# Designing a minibinder against a DUF3800 domain-containing protein

The target was a DUF3800 domain-containing protein: MYLLYLDDSGNSNDASQRYFVLAGLSVFERQGHWLSEQLDAIAARFNPADPSSVELHGSPMLTGSKFWRSVPRSDRIQAIRDALGVFAVSHRDNRAFGVAVQKEAISPRDAVDYAFEQISSRFDHYLMRLFKSGNPQRGLMILDKSTREAAIQNLAIDFKNNGHSFGKLRNMAEVPVFLDSRNSRLVQLADLIAYAIFQKFERDQSFLFDIFASRFDSSGGIIHGLHVYDRPATP

The starting binder was: MALTREQAREFIELVGRRRGPRSLQDPENFNPGFTEEEANEERADTLYRNALGGQFSLESILRYVLPEDREIVREAWEEFRRR

Predicted complex (target, then binder):
Amino acid sequence: MYLLYLDDSGNSNDASQRYFVLAGLSVFERQGHWLSEQLDAIAARFNPADPSSVELHGSPMLTGSKFWRSVPRSDRIQAIRDALGVFAVSHRDNRAFGVAVQKEAISPRDAVDYAFEQISSRFDHYLMRLFKSGNPQRGLMILDKSTREAAIQNLAIDFKNNGHSFGKLRNMAEVPVFLDSRNSRLVQLADLIAYAIFQKFERDQSFLFDIFASRFDSSGGIIHGLHVYDRPATP
Amino acid sequence: MALTREQAREFIELVGRRRGPRSLQDPENFNPGFTEEEANEERADTLYRNALGGQFSLESILRYVLPEDREIVREAWEEFRRR
């Protein structure tokens, strides 16, 4: 079974932000423990007595808010880089998936619904590629807890039964599951991935994105795991 | 892993016709092994999906091509555009 851990970035009604991002990583069921142990070791640097009290979270770490207010900027940034670096050197089957949507460009369609359609169908396509290569696998999508839990589960049911714009979801084991990010290092890593993608497209800052960019699902020279829905600003 | 010129010509043609290929979305057509034809249809399907809501352009295609394959894809695109 492959587990797709997802989180969002730029998910606000904030008109000052142009992009919404839904992104994260796919891991084979046997490969998640090593990633979690490496992320725990990073968190332990900031509270050795209780590493579980340290949530890895891209925006607070970069900006120096909440818990991170007392941590020097160089240490916060290095922790983000190390966490993304752990993913980048992890098992070869671990893959990034990400969708960045310019909200004005997709209007009047809901950016969250569009991003979920794109990412769920690309994950399903990856599982279909595994099936055709003699490795039949089911997938499970695991998201950070949100107010949209029921809406996302209903979209997944609809895509399974009635289809999405590109086919049907055929390889899911169950409806999307929602976890508290405080309890999952892999949901926290998905946050860092989504934040890095948001920094690239919203703020033209690639230094975090470039750490793991080679991990986007790809086959035959084409990147399948990344989608950017925007319009050219000028002709 | 590297694209051939023939593979690049074929998937550019598929995308340029605005027909999504019959992709890996149909499990009833299971065939053990992933053929070069199926791989090329997968390439075209991804680029077609990524072109939705925008124009099909070299820049938008190369965004989703691995760095080592960009030159041969650029050549195929330029050849297609001369037609």
């Amino acid at each position: 079974m492959y587990l797709l851990y997802l989180d969002d970035s730029g998910n606000s009604n904030d008109a000052s932000q142009r992009y919404f991002v839904l992104a994260g990583l796919s891991v084979f069921e046997r490969q998640g423990h090593w990633l979690s142990e490496q992320l725990d070791a990073i968190a332990a640097r900031f509270n050795p007595a209780d590493p579980s009290s340290v949530e890895l979270h891209g925006s607070p770490m970069l900006t120096g808010s909440k818990f991170w207010r007392s941590v020097p900027r160089s240490d916060r940034i290095q922790a983000i880089r190390d966490a993304l670096g752990v993913f980048a050197v992890s098992h070869r089957d671990n893959r990034a998936f990400g969708v960045a949507v310019q909200k004005e460009a997709i209007s009047p369609r809901d950016a969250v619904d569009y991003a979920f359609e794109q990412i769920s169908s690309r994950f399903d396509h990856y599982l279909m590629r595994l099936f055709k290569s003699g490795n039949p696998q089911r997938g499970l999508m695991i998201l950070d807890k949100s107010t949209r839990e029921a809406a996302i589960q209903n979209l997944a049911i609809d895509f399974k039964n009635n289809g999405h714009s590109f086919g049907k979801l055929r390889n899911m084991a169950e409806v999307p599951v929602f976890l508290d990010s405080r309890n999952s290092r892999l949901v926290q890593l998905a946050d860092l991935i989504a934040y890095a993608i948001f920094q690239k497209f919203e703020r033209d800052q690639s230094f975090l994105f470039d750490i793991f960019a080679s991990r986007f699902d790809s086959s035959g020279g084409i990147i399948h795991g990344l989608h950017v829905y925007d319009r050219p600003a000028t002709p | 892993m590297a694209l051939t010129r023939e593979q690049a010509r074929e998937f550019i043609e598929l995308v340029g016709r605005r027909r999504g290929p019959r992709s890996l979305q149909d499990p009833e057509n299971f065939n053990p092994g992933f053929t070069e034809e199926e791989a090329n249809e997968e390439r075209a399907d991804t680029l077609y999906r990524n072109a939705l809501g925008g124009q099909f352009s070299l820049e938008s295609i190369l965004r989703y091509v691995l760095p080592e394959d960009r030159e041969i894809v650029r050549e195929a695109w330029e050849e297609f555009r001369r037609r």

All structures and binding effects here were computed rather than measured, and may be mistaken.

## The loop after helix 3

The first candidate carried L66->D. The binder's L66 lay against target G221 and I223 and shared a backbone hydrogen bond with G221. The candidate scored about level with the starting design, which remained the current lead. Aspartate kept the G221 contacts but no longer touched I223. A backbone hydrogen bond needs no particular side chain, which may explain why the swap was tolerated.

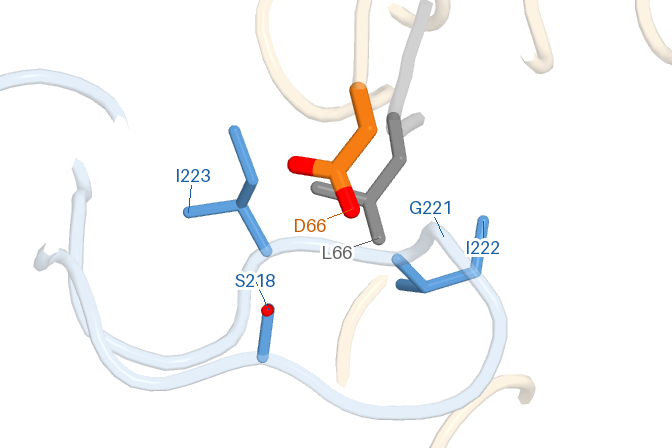
L66->D beside target G221, I222 and I223, with the old side chain in gray, the new one in orange and target residues in blue. Dashes in these pictures mark polar contacts in a single prediction; only those that persist from model to model count as bonds in the text.

## Along helix 2

T46->Y replaced a binder threonine that rested on target I222 and H224 and hydrogen-bonded to H224. The mutation was predicted to impair binding severely. The binder could no longer be placed reliably on the target, so there were no new contacts to read. A plausible reason is that the tyrosine ring needed more room than this site offered.

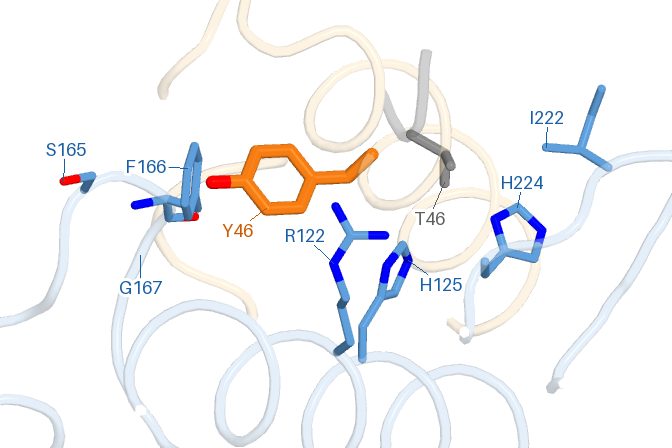
T46->Y laid onto the earlier design's pose, near target R122, H125, I222 and H224.

One turn along the helix, N50->W changed a binder asparagine that hydrogen-bonded to target R122 and H227. This candidate ranked lower than the current lead, and its position on the target was uncertain. A small amide can both donate and accept hydrogen bonds, a role that bulky tryptophan probably could not fill.

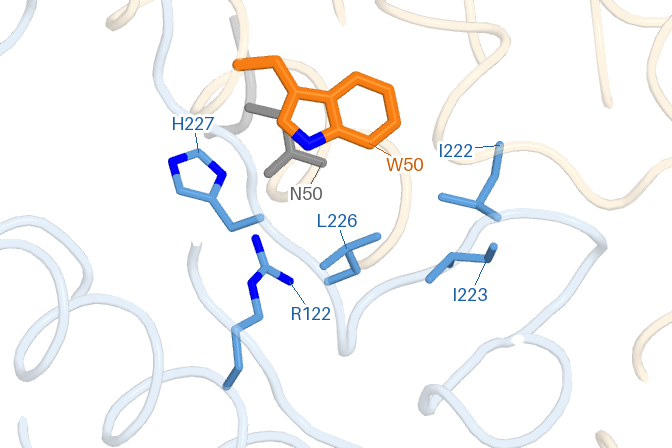
N50->W with target R122, I223, L226 and H227.

E38->Q removed the charge from a binder glutamate that formed a salt bridge with target K132. Predicted binding was essentially unchanged, and the mutation was not kept. Glutamine found no lasting partner on the target. The salt bridge therefore seemed to contribute little, as often happens when water competes for both charges.

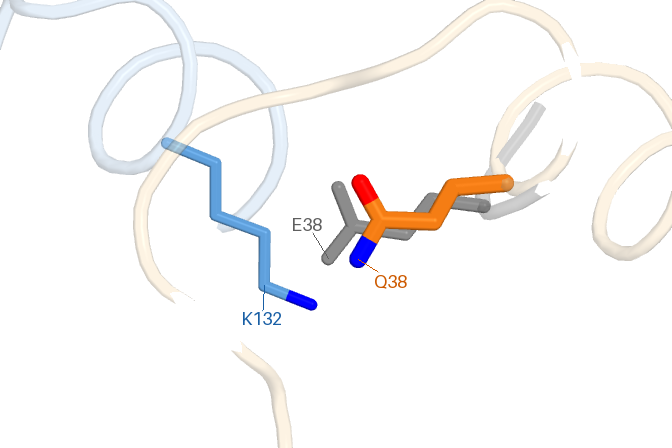
E38->Q and target K132.

The binder's L47 made a hydrophobic contact with target I222, and L47->K put a positive charge there. The result was a large predicted loss. No dependable bound arrangement emerged. Lysine's charged tip is costly to remove from water, and an isoleucine neighbor would likely offer it nothing in return.

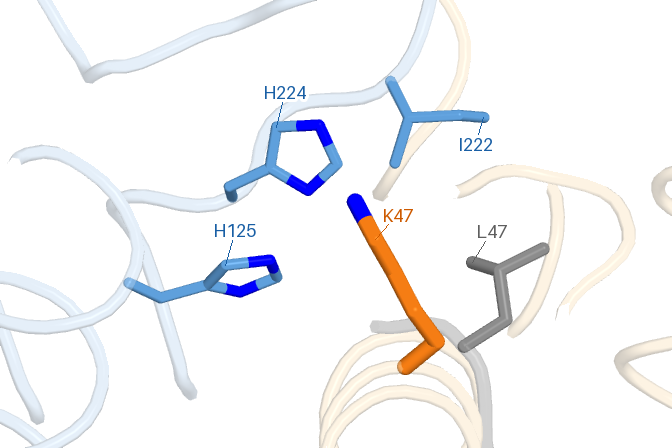
L47->K superimposed on the earlier design's pose, with target H125, I222 and H224.

L47->E gave the opposite charge to the same position facing target I222. It scored far below the current lead, again without a trustworthy placement. Since both charges fared badly, the likelier problem was the loss of a nonpolar side chain, whatever the sign of its replacement.

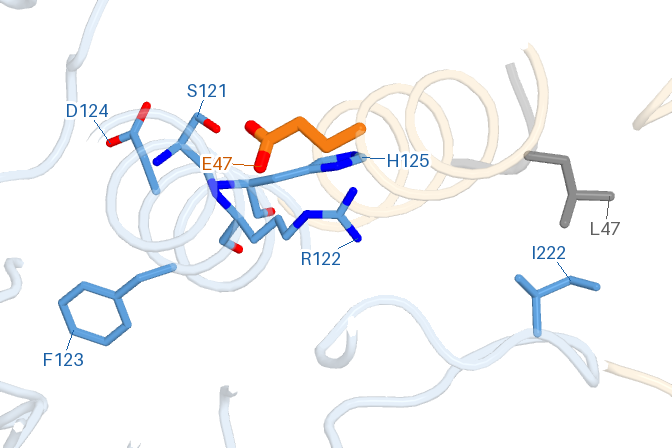
L47->E laid onto the earlier design's pose, near target R122, D124, H125 and I222.

## The contact with target residues 223 to 228

Next came Y64->N, just past the binder's third helix. Y64 leaned on target L226, hydrogen-bonded to the backbone of V228, and paired its own backbone with that of I223. The candidate ranked far higher and became the current lead, so all later candidates carried N64.

Asparagine preserved the backbone pairing and exchanged the other contacts for side-chain hydrogen bonds to the backbone of target I223 and L226. Elsewhere, binder R49 gained a hydrogen bond to target Q118, while binder N50 lost its bond to target R122. This stretch of target apparently offered backbone groups that a short amide could satisfy better than a long aromatic side chain.

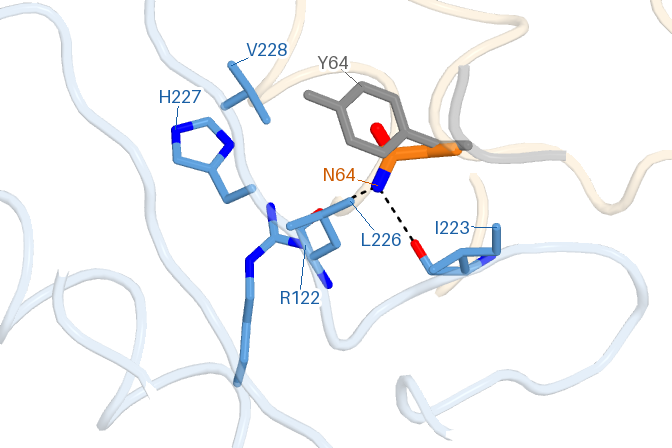
Y64->N beside target I223, L226, H227 and V228.

## The three helices

R49->N shortened a binder arginine in helix 2. R49 hydrogen-bonded to target Q118 and S121 and lay against F166 and R122, despite sharing R122's positive charge. The mutation brought a large predicted loss. Asparagine only grazed target R122 and H227, and contacts changed elsewhere, with binder F34 leaving target R129. Arginine's reach and hydrogen bonds seemed to outweigh any repulsion from the nearby charge.

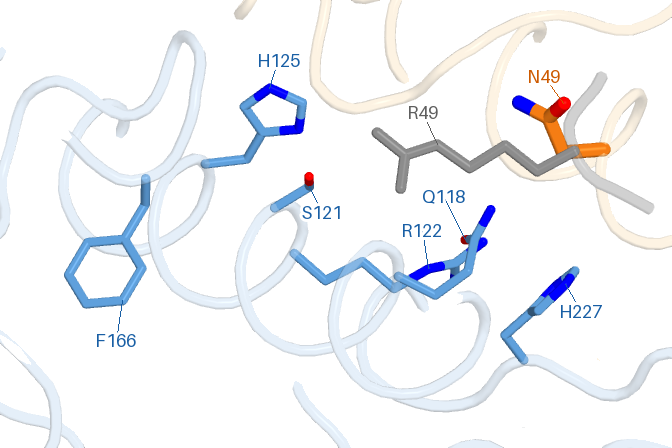
R49->N among target Q118, S121, R122, F166 and H227.

L47->R replaced the binder leucine resting on target I222, this time with N64 present. The candidate ranked far below the current lead and had no well-defined binding position. Arginine's long hydrocarbon stem apparently could not stand in for leucine while carrying a charged end, in keeping with lysine and glutamate.

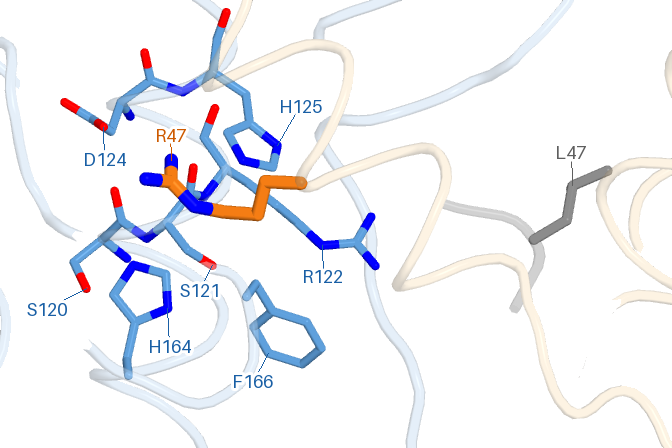
L47->R overlaid on the earlier design's pose, with target S121, R122, D124, H125 and F166.

In helix 3, R63->Q neutralized a binder arginine that touched target V228 and formed a salt bridge with D230. This was predicted to impair binding greatly. Glutamine merely brushed target I223 and V228, the salt bridge disappeared, and binder L47 lost its contact with target I222. Unlike the charge at binder position 38, this arginine may have helped to hold neighboring parts of the interface in place, although its charge and length were not tested separately.

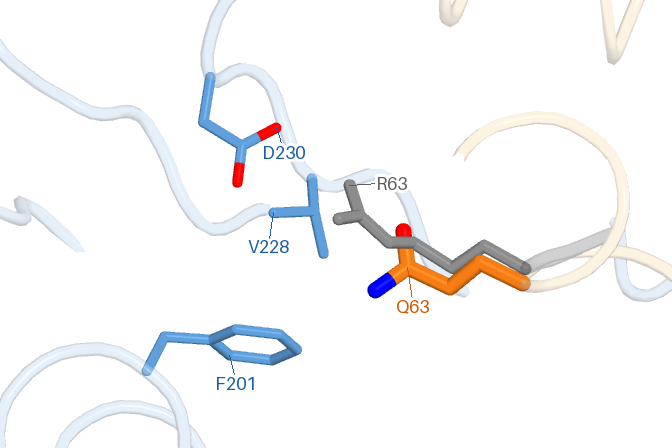
R63->Q with target F201, V228 and D230.

F11->W enlarged a ring in the binder's first helix that sat against target I222. The candidate scored far below the current lead. Tryptophan still reached I222, but the binder shifted on the target and its L3 lost touch with target G220. The larger ring probably could not fit without displacing the binder, so keeping the contact was not enough.

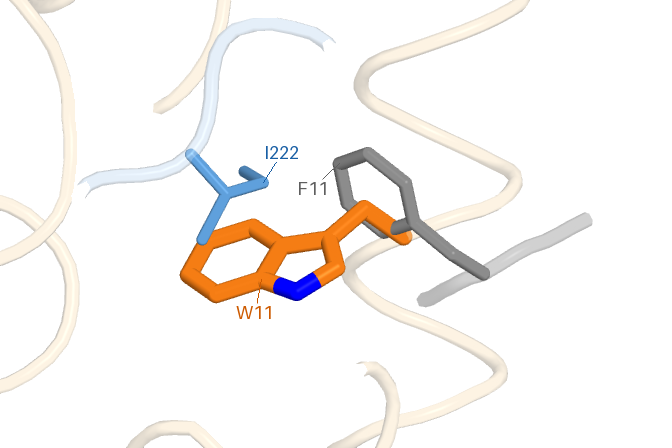
F11->W next to target I222.

L47->K was then tried again, now on the design containing N64, where the binder's leucine still contacted target I222. The predicted loss was large, and the complex could not be modelled with confidence. The hydrogen bonds gained at position 64 evidently did not make a charge here any more acceptable.

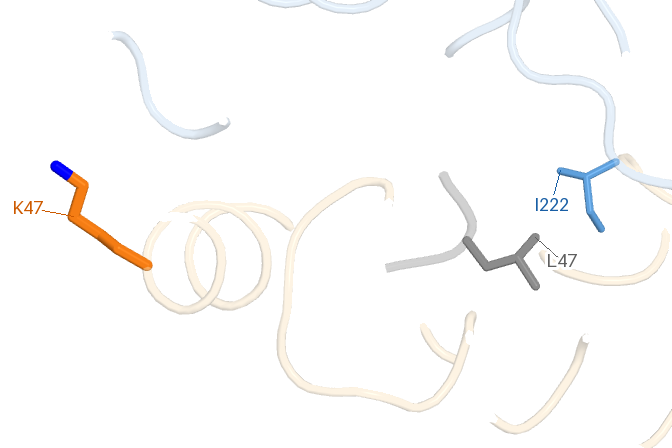
L47->K laid onto the earlier design's pose, beside target I222.

R49->Q placed an amide longer than asparagine where the binder's arginine had engaged target Q118, S121, R122 and F166. It ranked far lower than the current lead. Glutamine retained the hydrogen bond to Q118 and the contact with F166, but not the interactions with S121 and R122. Taken together, the two amides suggested that this site needed arginine's full length and its broad hydrogen-bonding head.

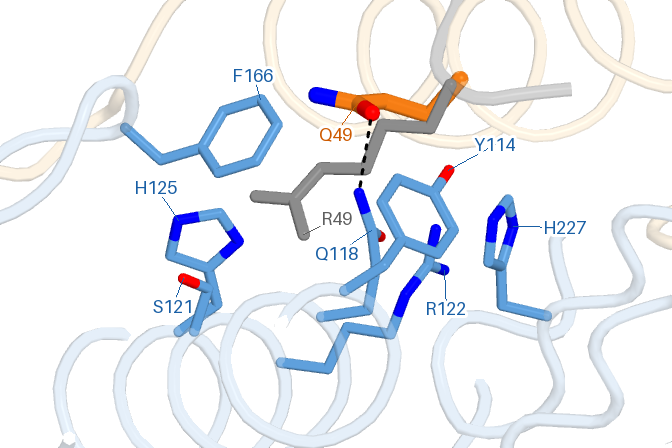
R49->Q among target Q118, S121, R122 and F166.

## The loop between helices 1 and 2

F30->M exchanged a binder ring that lay on target F131 for a flexible hydrophobic chain. The mutation was predicted to impair binding. Methionine touched target M128 and K132 as well as F131, while binder R49 lost its hydrogen bond to target Q118. Touching more residues did not help, perhaps because a rigid aromatic ring suited F131 better and had less freedom to give up on binding.

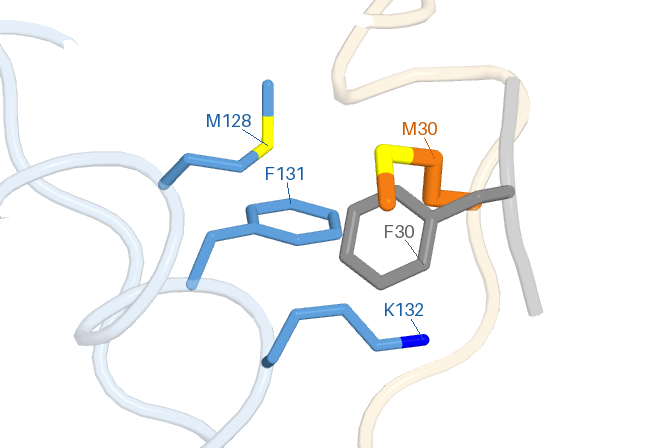
F30->M with target M128, F131 and K132.

The binder's F34 lay along target R129 and K132, and F34->L made it smaller and aliphatic. This candidate scored below the current lead. Leucine touched the same residues, so the contacts did not explain the result. One possibility is that the aromatic face interacted more favorably with these long, positively charged side chains.

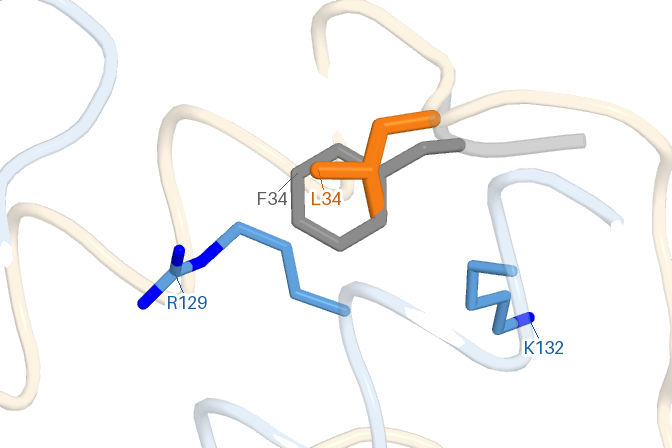
F34->L beside target R129 and K132.

F30->V put a short, branched side chain in place of the binder ring contacting target F131. The outcome was a predicted loss. Valine made no persistent contact with the target and was probably too short to reach it. As with methionine, hydrophobic character alone did not seem to replace the ring.

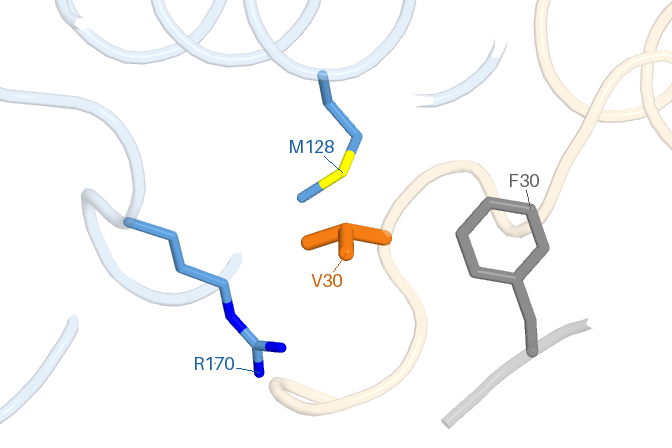
F30->V with target M128 and R170, the old binder laid onto the new pose.

Q25->F introduced a ring where the binder's glutamine had only skimmed target M128. It was predicted to improve binding greatly, and this candidate, carrying both F25 and N64, became the current lead.

Phenylalanine settled against H125, M128 and K132 on one face of a target helix, and its backbone hydrogen-bonded to target R170. The surrounding loop also engaged: the backbone of binder L24 gained hydrogen bonds with target F166 and R170, and that of binder N31 with target K132. The ring likely covered an underused surface and steadied the loop in a shape that let its backbone meet the target.

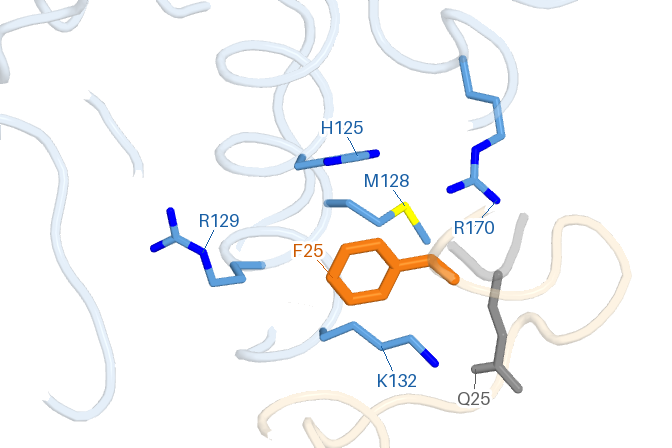
Q25->F among target H125, M128, R129, K132 and R170.

## Helix 2 opposite target R129

E42->Y replaced a binder glutamate that touched target R129 and H224 and formed a salt bridge with R129. The candidate ranked far lower and was not kept. Tyrosine lay against target H125 instead. Some contacts appeared elsewhere, but binder L3, F11 and P21 parted from target G221, I222 and S165, respectively. Both the missing charge pair and the added bulk may have contributed.

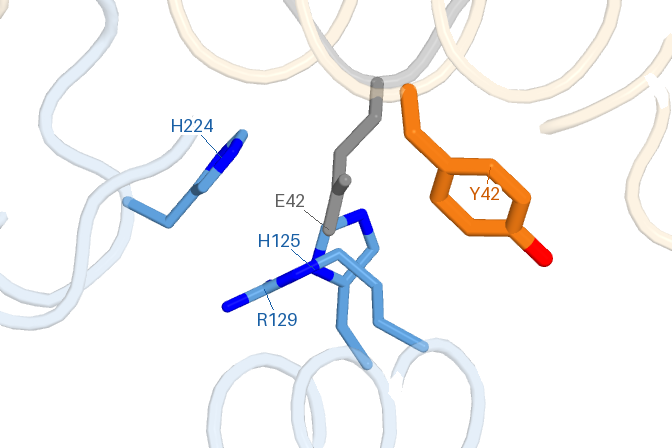
E42->Y with target H125, R129 and H224.

## The whole interface

The best design was Q25->F/Y64->N, which ranked far above the start in predicted binding: MALTREQAREFIELVGRRRGPRSLFDPENFNPGFTEEEANEERADTLYRNALGGQFSLESILRNVLPEDREIVREAWEEFRRR

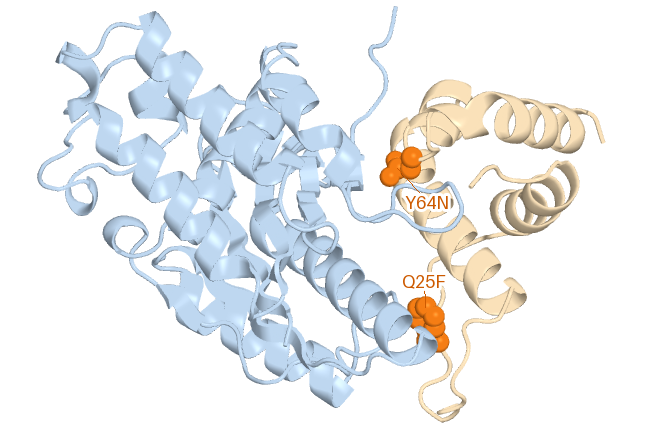
The final complex, with the target in pale blue, the binder in pale orange and the side chains changed by Q25->F/Y64->N as orange spheres.

The predictions favored a binder that held both the target helix spanning Q118 to K132 and the target segment from G220 to D230. Against the helix, they favored phenylalanine at binder positions 25, 30 and 34, a long arginine at 49, and glutamate at 42 to pair with target R129. Against the other segment, they favored a short amide at binder position 64 to hydrogen-bond with the target backbone, and arginine at 63 to pair with target D230. Around target I222, they favored a close fit from binder F11, T46 and L47, with N50 providing hydrogen bonds nearby.

The changes to avoid were a charge of either sign at binder position 47, larger rings at 11, 42, 46 or 50, shorter neutral replacements for the arginines at 49 and 63, and removal of the rings at 30 and 34. Binder positions 38 and 66 each tolerated the one mutation tried, with no predicted gain.